# Redesigning a Helical Minibinder for Thermoprotei RecB

The target is recombinase RecB from Thermoprotei, possibly a single domain of it.

Target sequence: MGSRRGFWTETLAFHILESLGFEVVSYRHRVVREGVEVAEVDAIARKGGELYAVEVKSGRVSTTDVRQALANAQLVGAKPLIVARGFADKSAEVYARELGVEVVLLPDYFHFVSTEELERLVENALVEALSRLLNVSIDGLNEEELEAIKVIAVSRDAGEASTRLGLDGKGFSQLISSLREKGVLSESGPFEKLRLQARVFLLLKKLLDPL

Starting binder, the first reference: SSPMEEFEEVLKILVKAALKIKKVLQNGVTQKAIDKVLDDAKEDAKPFSPRIQRFIMRVVRRVIKENLLN

The predicted pose of the binder on its target:
Amino acid sequence: MGSRRGFWTETLAFHILESLGFEVVSYRHRVVREGVEVAEVDAIARKGGELYAVEVKSGRVSTTDVRQALANAQLVGAKPLIVARGFADKSAEVYARELGVEVVLLPDYFHFVSTEELERLVENALVEALSRLLNVSIDGLNEEELEAIKVIAVSRDAGEASTRLGLDGKGFSQLISSLREKGVLSESGPFEKLRLQARVFLLLKKLLDPL
Amino acid sequence: SSPMEEFEEVLKILVKAALKIKKVLQNGVTQKAIDKVLDDAKEDAKPFSPRIQRFIMRVVRRVIKENLLN
């Protein structure tokens, strides 16, 4: 049933849509006409004042998928949108473009894993993240350190982050080293890795705070 | 509920379990303390499908194994 598309595939798809500015406003939207369910749309999303009928595919998009997405979108008065791993062939890609069916591609690494492999990757990442939580005091960071993490999380590169923090290169390097010593950041890597680690830390801190 | 909301609830359960594991590590590792963490996680996981329950328990057990039993 819902496991056909898989919990992890849908979770990833909707997260990607939200990062692109879509707001999911209805999940598993049923279309009823004359007392009969005629379709189920995976989601209804909003962006820029427009509604989209969203279809999530764990695989590649065929021309049949494009036709179905368009039909479902017409039933709900919305624009068609497919989230998928790619196109089955060039025909599907041209067909989607010609009919105005928007396709959002899942990240490249998703192309190389099955749904079961994705679950194991998420499991491994969570075990690693939770194990790091055992070794860091989330409430043990001072205000300057927390501000640094917040700035890193939203910066394009290290130059922007250091500028926003009012630090020169040496000062920024010392701050990064301090955060590594406290377990918030791991070993050296490109700025994109540091940004991801900062975002994960802020998410964990938010989940631990009373709401 | 959406898959995103369900995943957030799963994360909350896992973080809660991790904090209990941290407390076990701080207070001295015993089988009774480990069993309590597992029992609490199992109870917290009950509202989810069997597949999600198994996923939660796999994660909790692995965190315990990799951090308390080595």

Every structure and every verdict on binding below comes from computer modelling; nothing has been measured at the bench.

## The binder's first residues and the helix 3 face

Binder S2 sits in the loop before helix 1 and packs against target Y27. Would you be able to tell me whether S2Y damages the interface between this binder and the target?

Result: No, binding likely holds. Y2 makes only marginal contact with target Y27, so the added aromatic ring seems to find no firm partner there. The reference stays as it was.

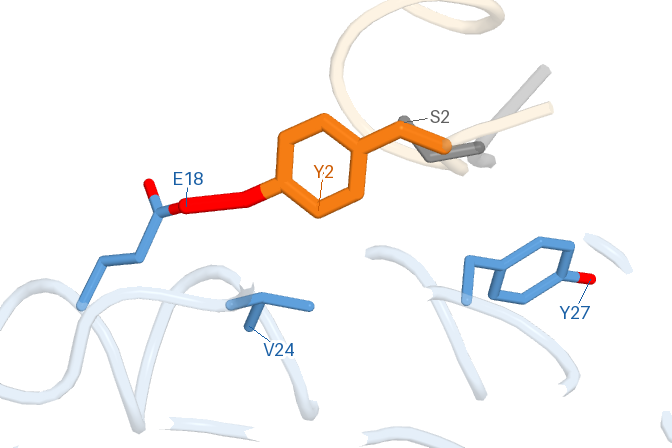
S2Y, with the old side chain in gray, the new one in orange and target residues E18, V24 and Y27 in blue. Here and below, any dashes link polar atoms that lie close in one sampled model; the description keeps to bonds found in a majority of the models.

The next candidate pairs two substitutions. Binder E6, on helix 1, packs against target F7, while binder V59, on helix 3, lies lightly against target E123, V127 and L130. Good or bad for binding: E6N + V59F?

Result: Bad, and by a large predicted margin. The model cannot place this candidate reliably, so its new contacts can't be read. Phenylalanine's extra bulk may be hard to fit at position 59, but the two substitutions are not separated. The reference is unchanged.

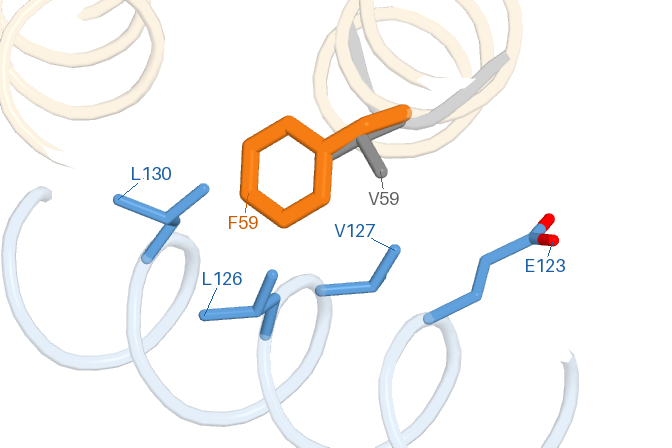
V59F laid onto the earlier design's pose, with target residues E123, L126, V127 and L130.

Binder S1, at the very start of the chain, only grazes target Y27. Gain, loss or no change from S1R?

Result: Gain, a plain one by prediction. Yet R1 still only grazes target Y27, and the contacts do not explain the improvement. S1R is carried into the reference.

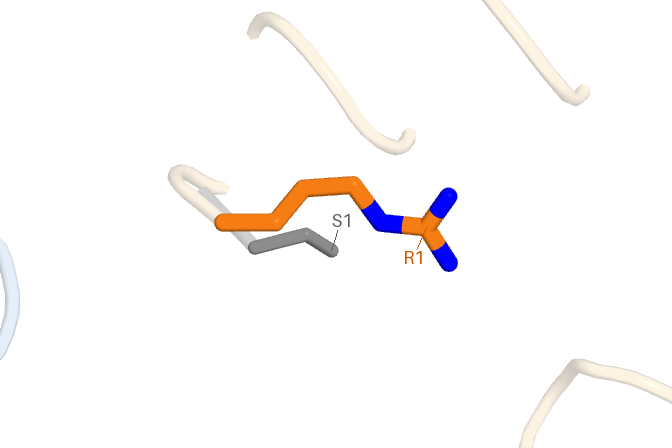
S1R, where no target residue is close enough to be drawn.

Binder R58, on helix 3, forms salt bridges with target E119 and E123. State whether R58H is favourable or unfavourable for binding.

Result: Unfavourable, with predicted binding plainly weaker. H58 hydrogen-bonds to target E123 and packs against it, but both salt bridges are gone. Binder M4 gains packing on target Y27. Histidine is often uncharged, which probably makes it a poorer match than arginine for two acidic residues. The reference keeps R58.

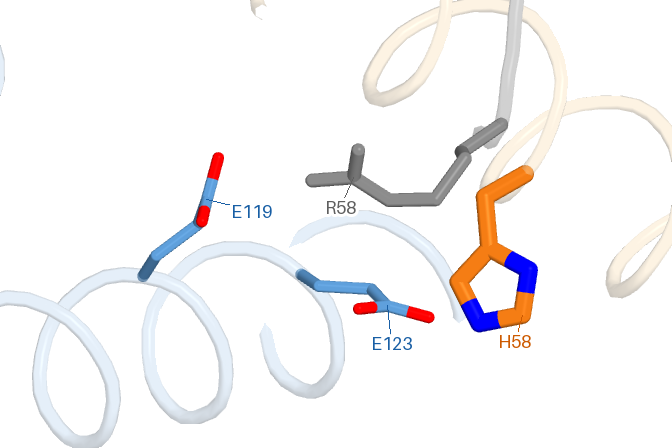
R58H, with target residues E119 and E123.

## The middle of helix 1

Binder L14 packs against target L130. Will L14G let the binder engage the target more strongly?

Result: Yes, more strongly, by a plain predicted margin. G14 merely grazes target L130, but helix 3 gains contacts: binder I52 now packs on target W8, and binder V59 on target L126 and V127. Losing the bulky side chain may give these neighbours room to settle. The reference now carries S1R and L14G.

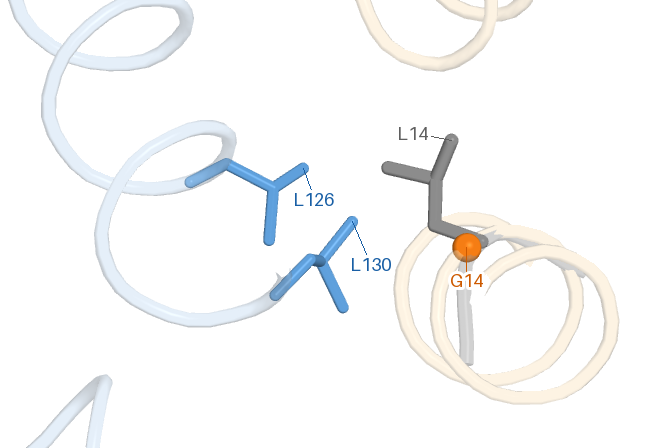
L14G, with target residues L126 and L130.

In this reference, binder L11 packs against target L126, L196 and L203. Would you be able to tell me whether L11F damages the interface between this binder and the target?

Result: Yes, binding likely suffers, and heavily. F11 keeps only target L126. Nearby, binder M4 loses target F14 and E18, and binder E8 loses its salt bridge with target R199. The larger aromatic ring probably fits this pocket less well than leucine. The reference is unchanged.

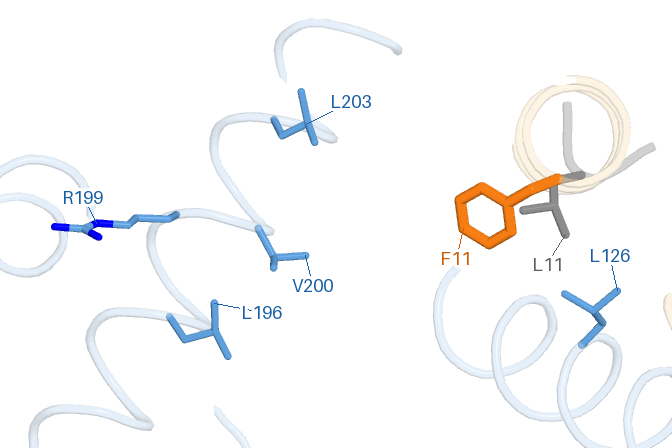
L11F, with target residues L126, L196, R199, V200 and L203.

Binder E8, one turn earlier on helix 1, holds a salt bridge with target R199. Good or bad for binding: E8L?

Result: Bad, with a large predicted loss. L8 finds no steady partner on the target. Binder K12 gains packing on target L207 and V15 on target L208, while M4 loses target F14, H15 and E18. Leucine has no charge to offer R199, which likely accounts for at least part of the drop. E8 stays in the reference.

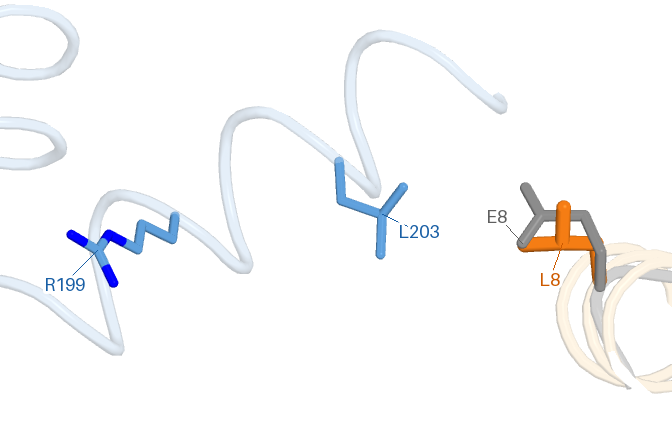
E8L, with target residues R199 and L203.

Binder A18, further along helix 1, packs against target L130. Gain, loss or no change from A18F?

Result: Loss, and a large one by prediction. F18 itself touches more, packing on target L130, L133 and L134, and binder F7 gains target F7. But binder P3 loses target T11, M4 loses E18 and V15 loses L133. The big ring probably buys its local contacts by disturbing the fit elsewhere. The reference keeps A18.

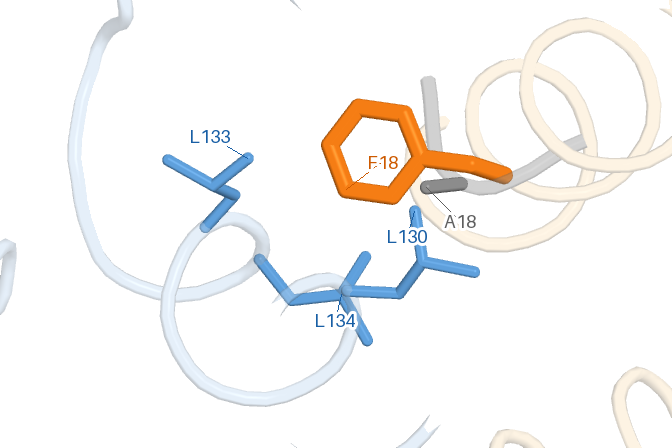
A18F, with target residues L130, L133 and L134.

## Core contacts and the positions around them

Binder K32, on helix 2, has no steady contact with the target, and binder E66, on helix 3, only brushes target V127. State whether K32E + E66L is favourable or unfavourable for binding.

Result: Unfavourable, by a large predicted margin. E32 still touches nothing steadily, and L66 only brushes target V127 and S131. The losses fall on helix 1: binder E8 gives up target R199, L11 gives up L196, and K12 exchanges L203 for L207. The contacts do not show why, nor which substitution matters. The reference is unchanged.

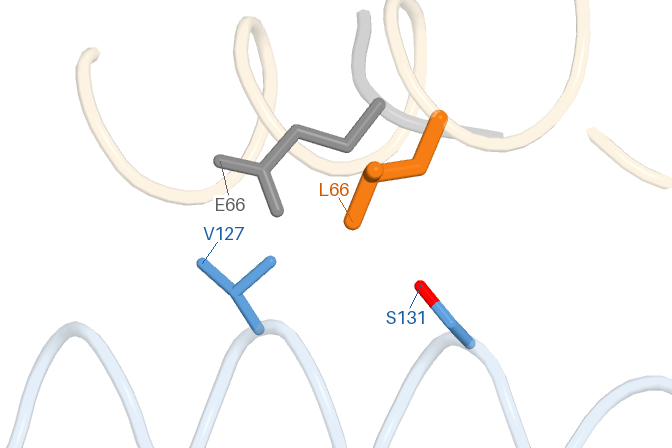
E66L, with target residues V127 and S131.

Binder L11 returns, still packed against target L126, L196 and L203. Will L11I let the binder engage the target more strongly?

Result: No, far less strongly, according to the model. I11 has no steady contact with the target. Binder E8 loses target R199, K12 loses L203 and V15 loses V200, though binder F7 gains target F7. Isoleucine is as greasy as leucine and equal in size, so side-chain shape is the likelier issue. The reference keeps L11.

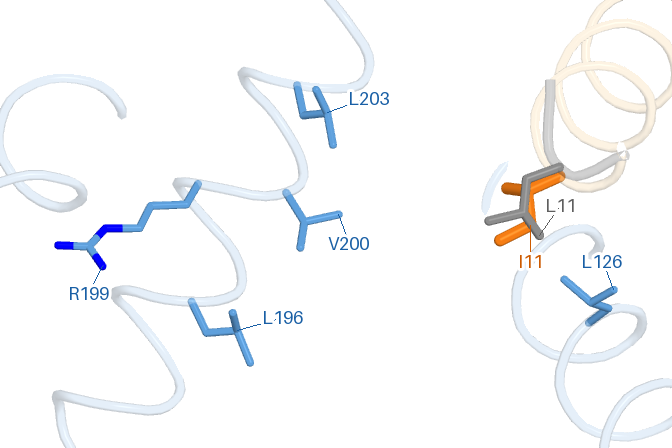
L11I, with target residues L126, L196, R199, V200 and L203.

Binder F7, on helix 1, packs against target W8, T11 and V122. Binder R62, on helix 3, has a salt bridge with target E123, a hydrogen bond to N124 and packing on V127. Would you be able to tell me whether F7H + R62D damages the interface between this binder and the target?

Result: Yes, binding likely suffers, and severely. No trustworthy placement emerges, so new contacts can't be described. Aspartate would bring a negative charge towards acidic E123, a probable handicap, but the share owed to F7H is unknown. The reference is unchanged.

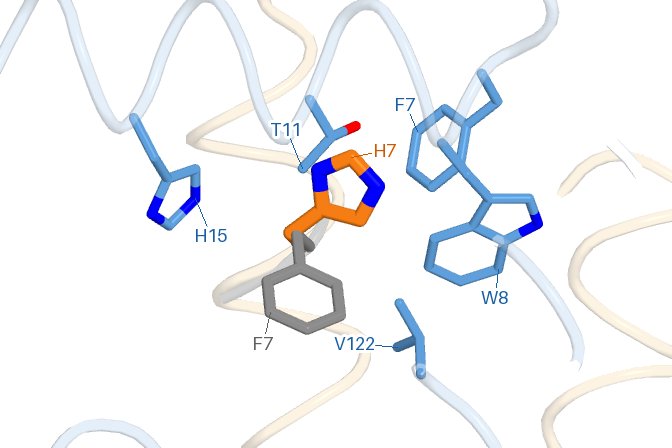
F7H laid onto the earlier design's pose, with target residues F7, W8, T11, H15 and V122.

Binder M4, near the start of helix 1, packs against target F14, H15 and E18. Binder I52, on helix 3, packs against target F7 and W8. Good or bad for binding: M4E + I52M?

Result: Good, with a plain predicted gain. Neither E4 nor M52 keeps a steady contact, and binder P3 loses target T11, F14 and Y27. In return, binder F7 packs on target L196 and L11 on R199. The contacts at the edge may simply matter less than those, though the pair is not separated. The reference now carries S1R, M4E, L14G and I52M.

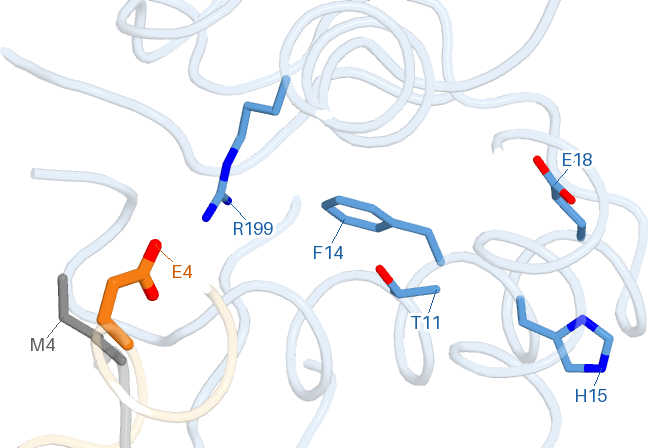
M4E, with target residues T11, F14, H15, E18 and R199.

## Charged and greasy partners along both helices

Binder E8 keeps its salt bridge with target R199, and binder V15 packs against target L133, V200, L203 and L204. Gain, loss or no change from E8K + V15T?

Result: Loss, again large by prediction. K8 has no steady contact, T15 packs on target L204, L207 and L208, and the whole binder shifts. Binder S2 and P3 gain target Y27, T11 and F14 between them, while F7 loses V122 and L196 and L11 loses L126. Lysine and R199 carry like charges, a likely problem, but V15T may contribute too. The reference is unchanged.

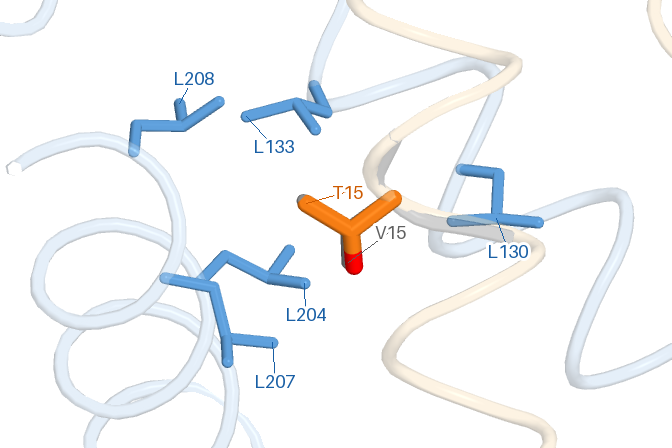
V15T, with the old binder laid onto the new pose and target residues L130, L133, L204, L207 and L208.

Binder G14 grazes target L130, and binder L25, late in helix 1, packs against target L134. State whether G14L + L25K is favourable or unfavourable for binding.

Result: Unfavourable, by a large predicted margin. L14 packs on target L130, but K25 only grazes N135, and the binder shifts. Binder S2 gains target Y27 and P3 gains F7 and F14, while binder F7 loses V122 and L196 and E8 loses R199. A charged lysine probably suits greasy L134 poorly, though G14L may share the blame. The reference is unchanged.

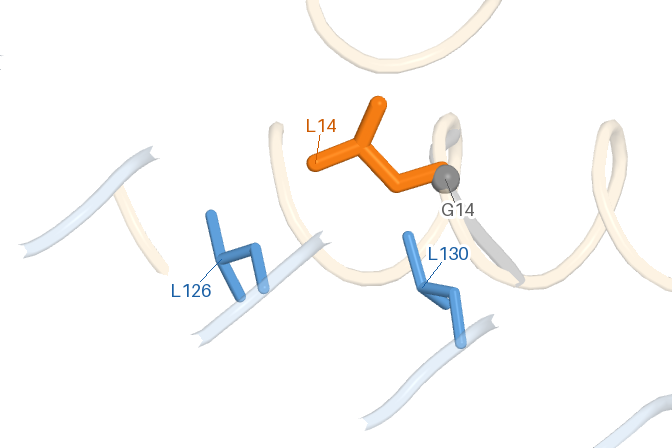
G14L, with the old binder laid onto the new pose and target residues L126 and L130.

Binder L19, on helix 1, packs against target L204, L207 and L208, and binder R51, on helix 3, forms a salt bridge with target E119. Will L19S + R51F let the binder engage the target more strongly?

Result: No, far less strongly, by prediction. S19 has no steady contact. F51 packs on target R4, F7, W8 and E119, but the binder shifts: S2 and P3 gain target Y27, T11 and F14, while F7 and L11 both lose L196 and E8 loses R199. Small, polar serine is a probable mismatch for three leucines, although R51F is not ruled out as a cause. The reference stands.

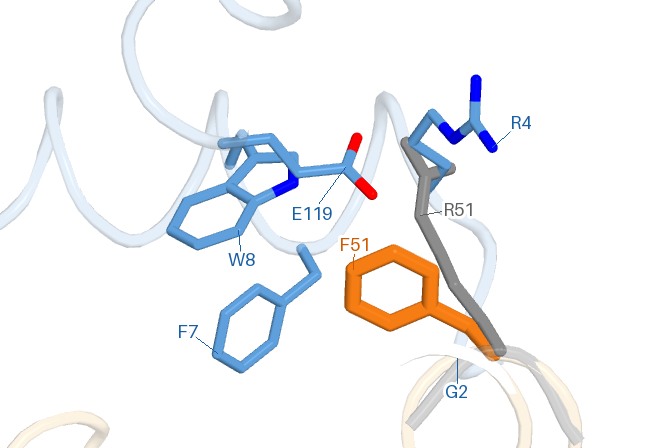
R51F, with the old binder laid onto the new pose and target residues G2, R4, F7, W8 and E119.

## The complete interface

The best design overall carries S1R, M4E, L14G and I52M, and is predicted to bind far better than the starting binder.

Final binder: RSPEEEFEEVLKIGVKAALKIKKVLQNGVTQKAIDKVLDDAKEDAKPFSPRMQRFIMRVVRRVIKENLLN

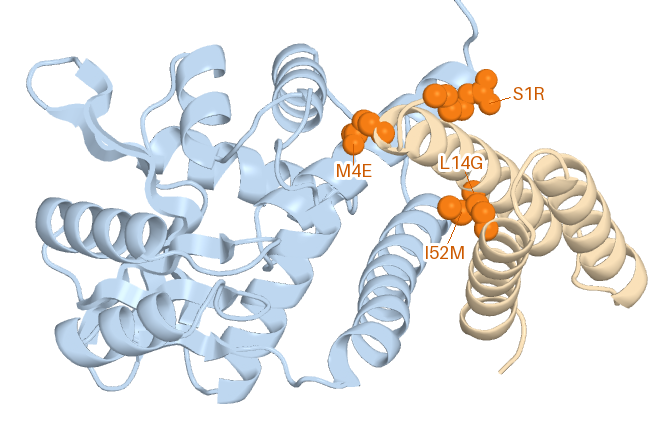
The whole final complex, with the target in pale blue, the binder in pale orange and the side chains that differ from the start as orange spheres.

What does this target want from a binder? The predictions favor a greasy stripe on helix 1, with F7, L11, V15 and L19 set against target V122, L126, L133, L196, V200, L203, L204, L207 and L208. Position 11 has the clearest demand: leucine, since both phenylalanine and isoleucine fare far worse there. Support for F7, V15, L19 and L25 is weaker, because each was changed only alongside another residue.

Beside that stripe, position 8 wants an acid for target R199. Leucine alone does badly there, and lysine does badly in a pair. Helix 3 should present arginines to target E119 and E123. R58 is supported by a single substitution, R51 and R62 only by pairs.

Bulk needs care. Glycine at position 14 is favored over leucine when tested alone, and alanine at 18 over phenylalanine, even though the larger side chains touch more of the target. At the edge, S1R helps for no visible reason, S2Y changes little, and M4E with I52M helps as a pair. The predictions therefore favor protecting the central packing and the charge pairs over collecting extra contacts at the rim.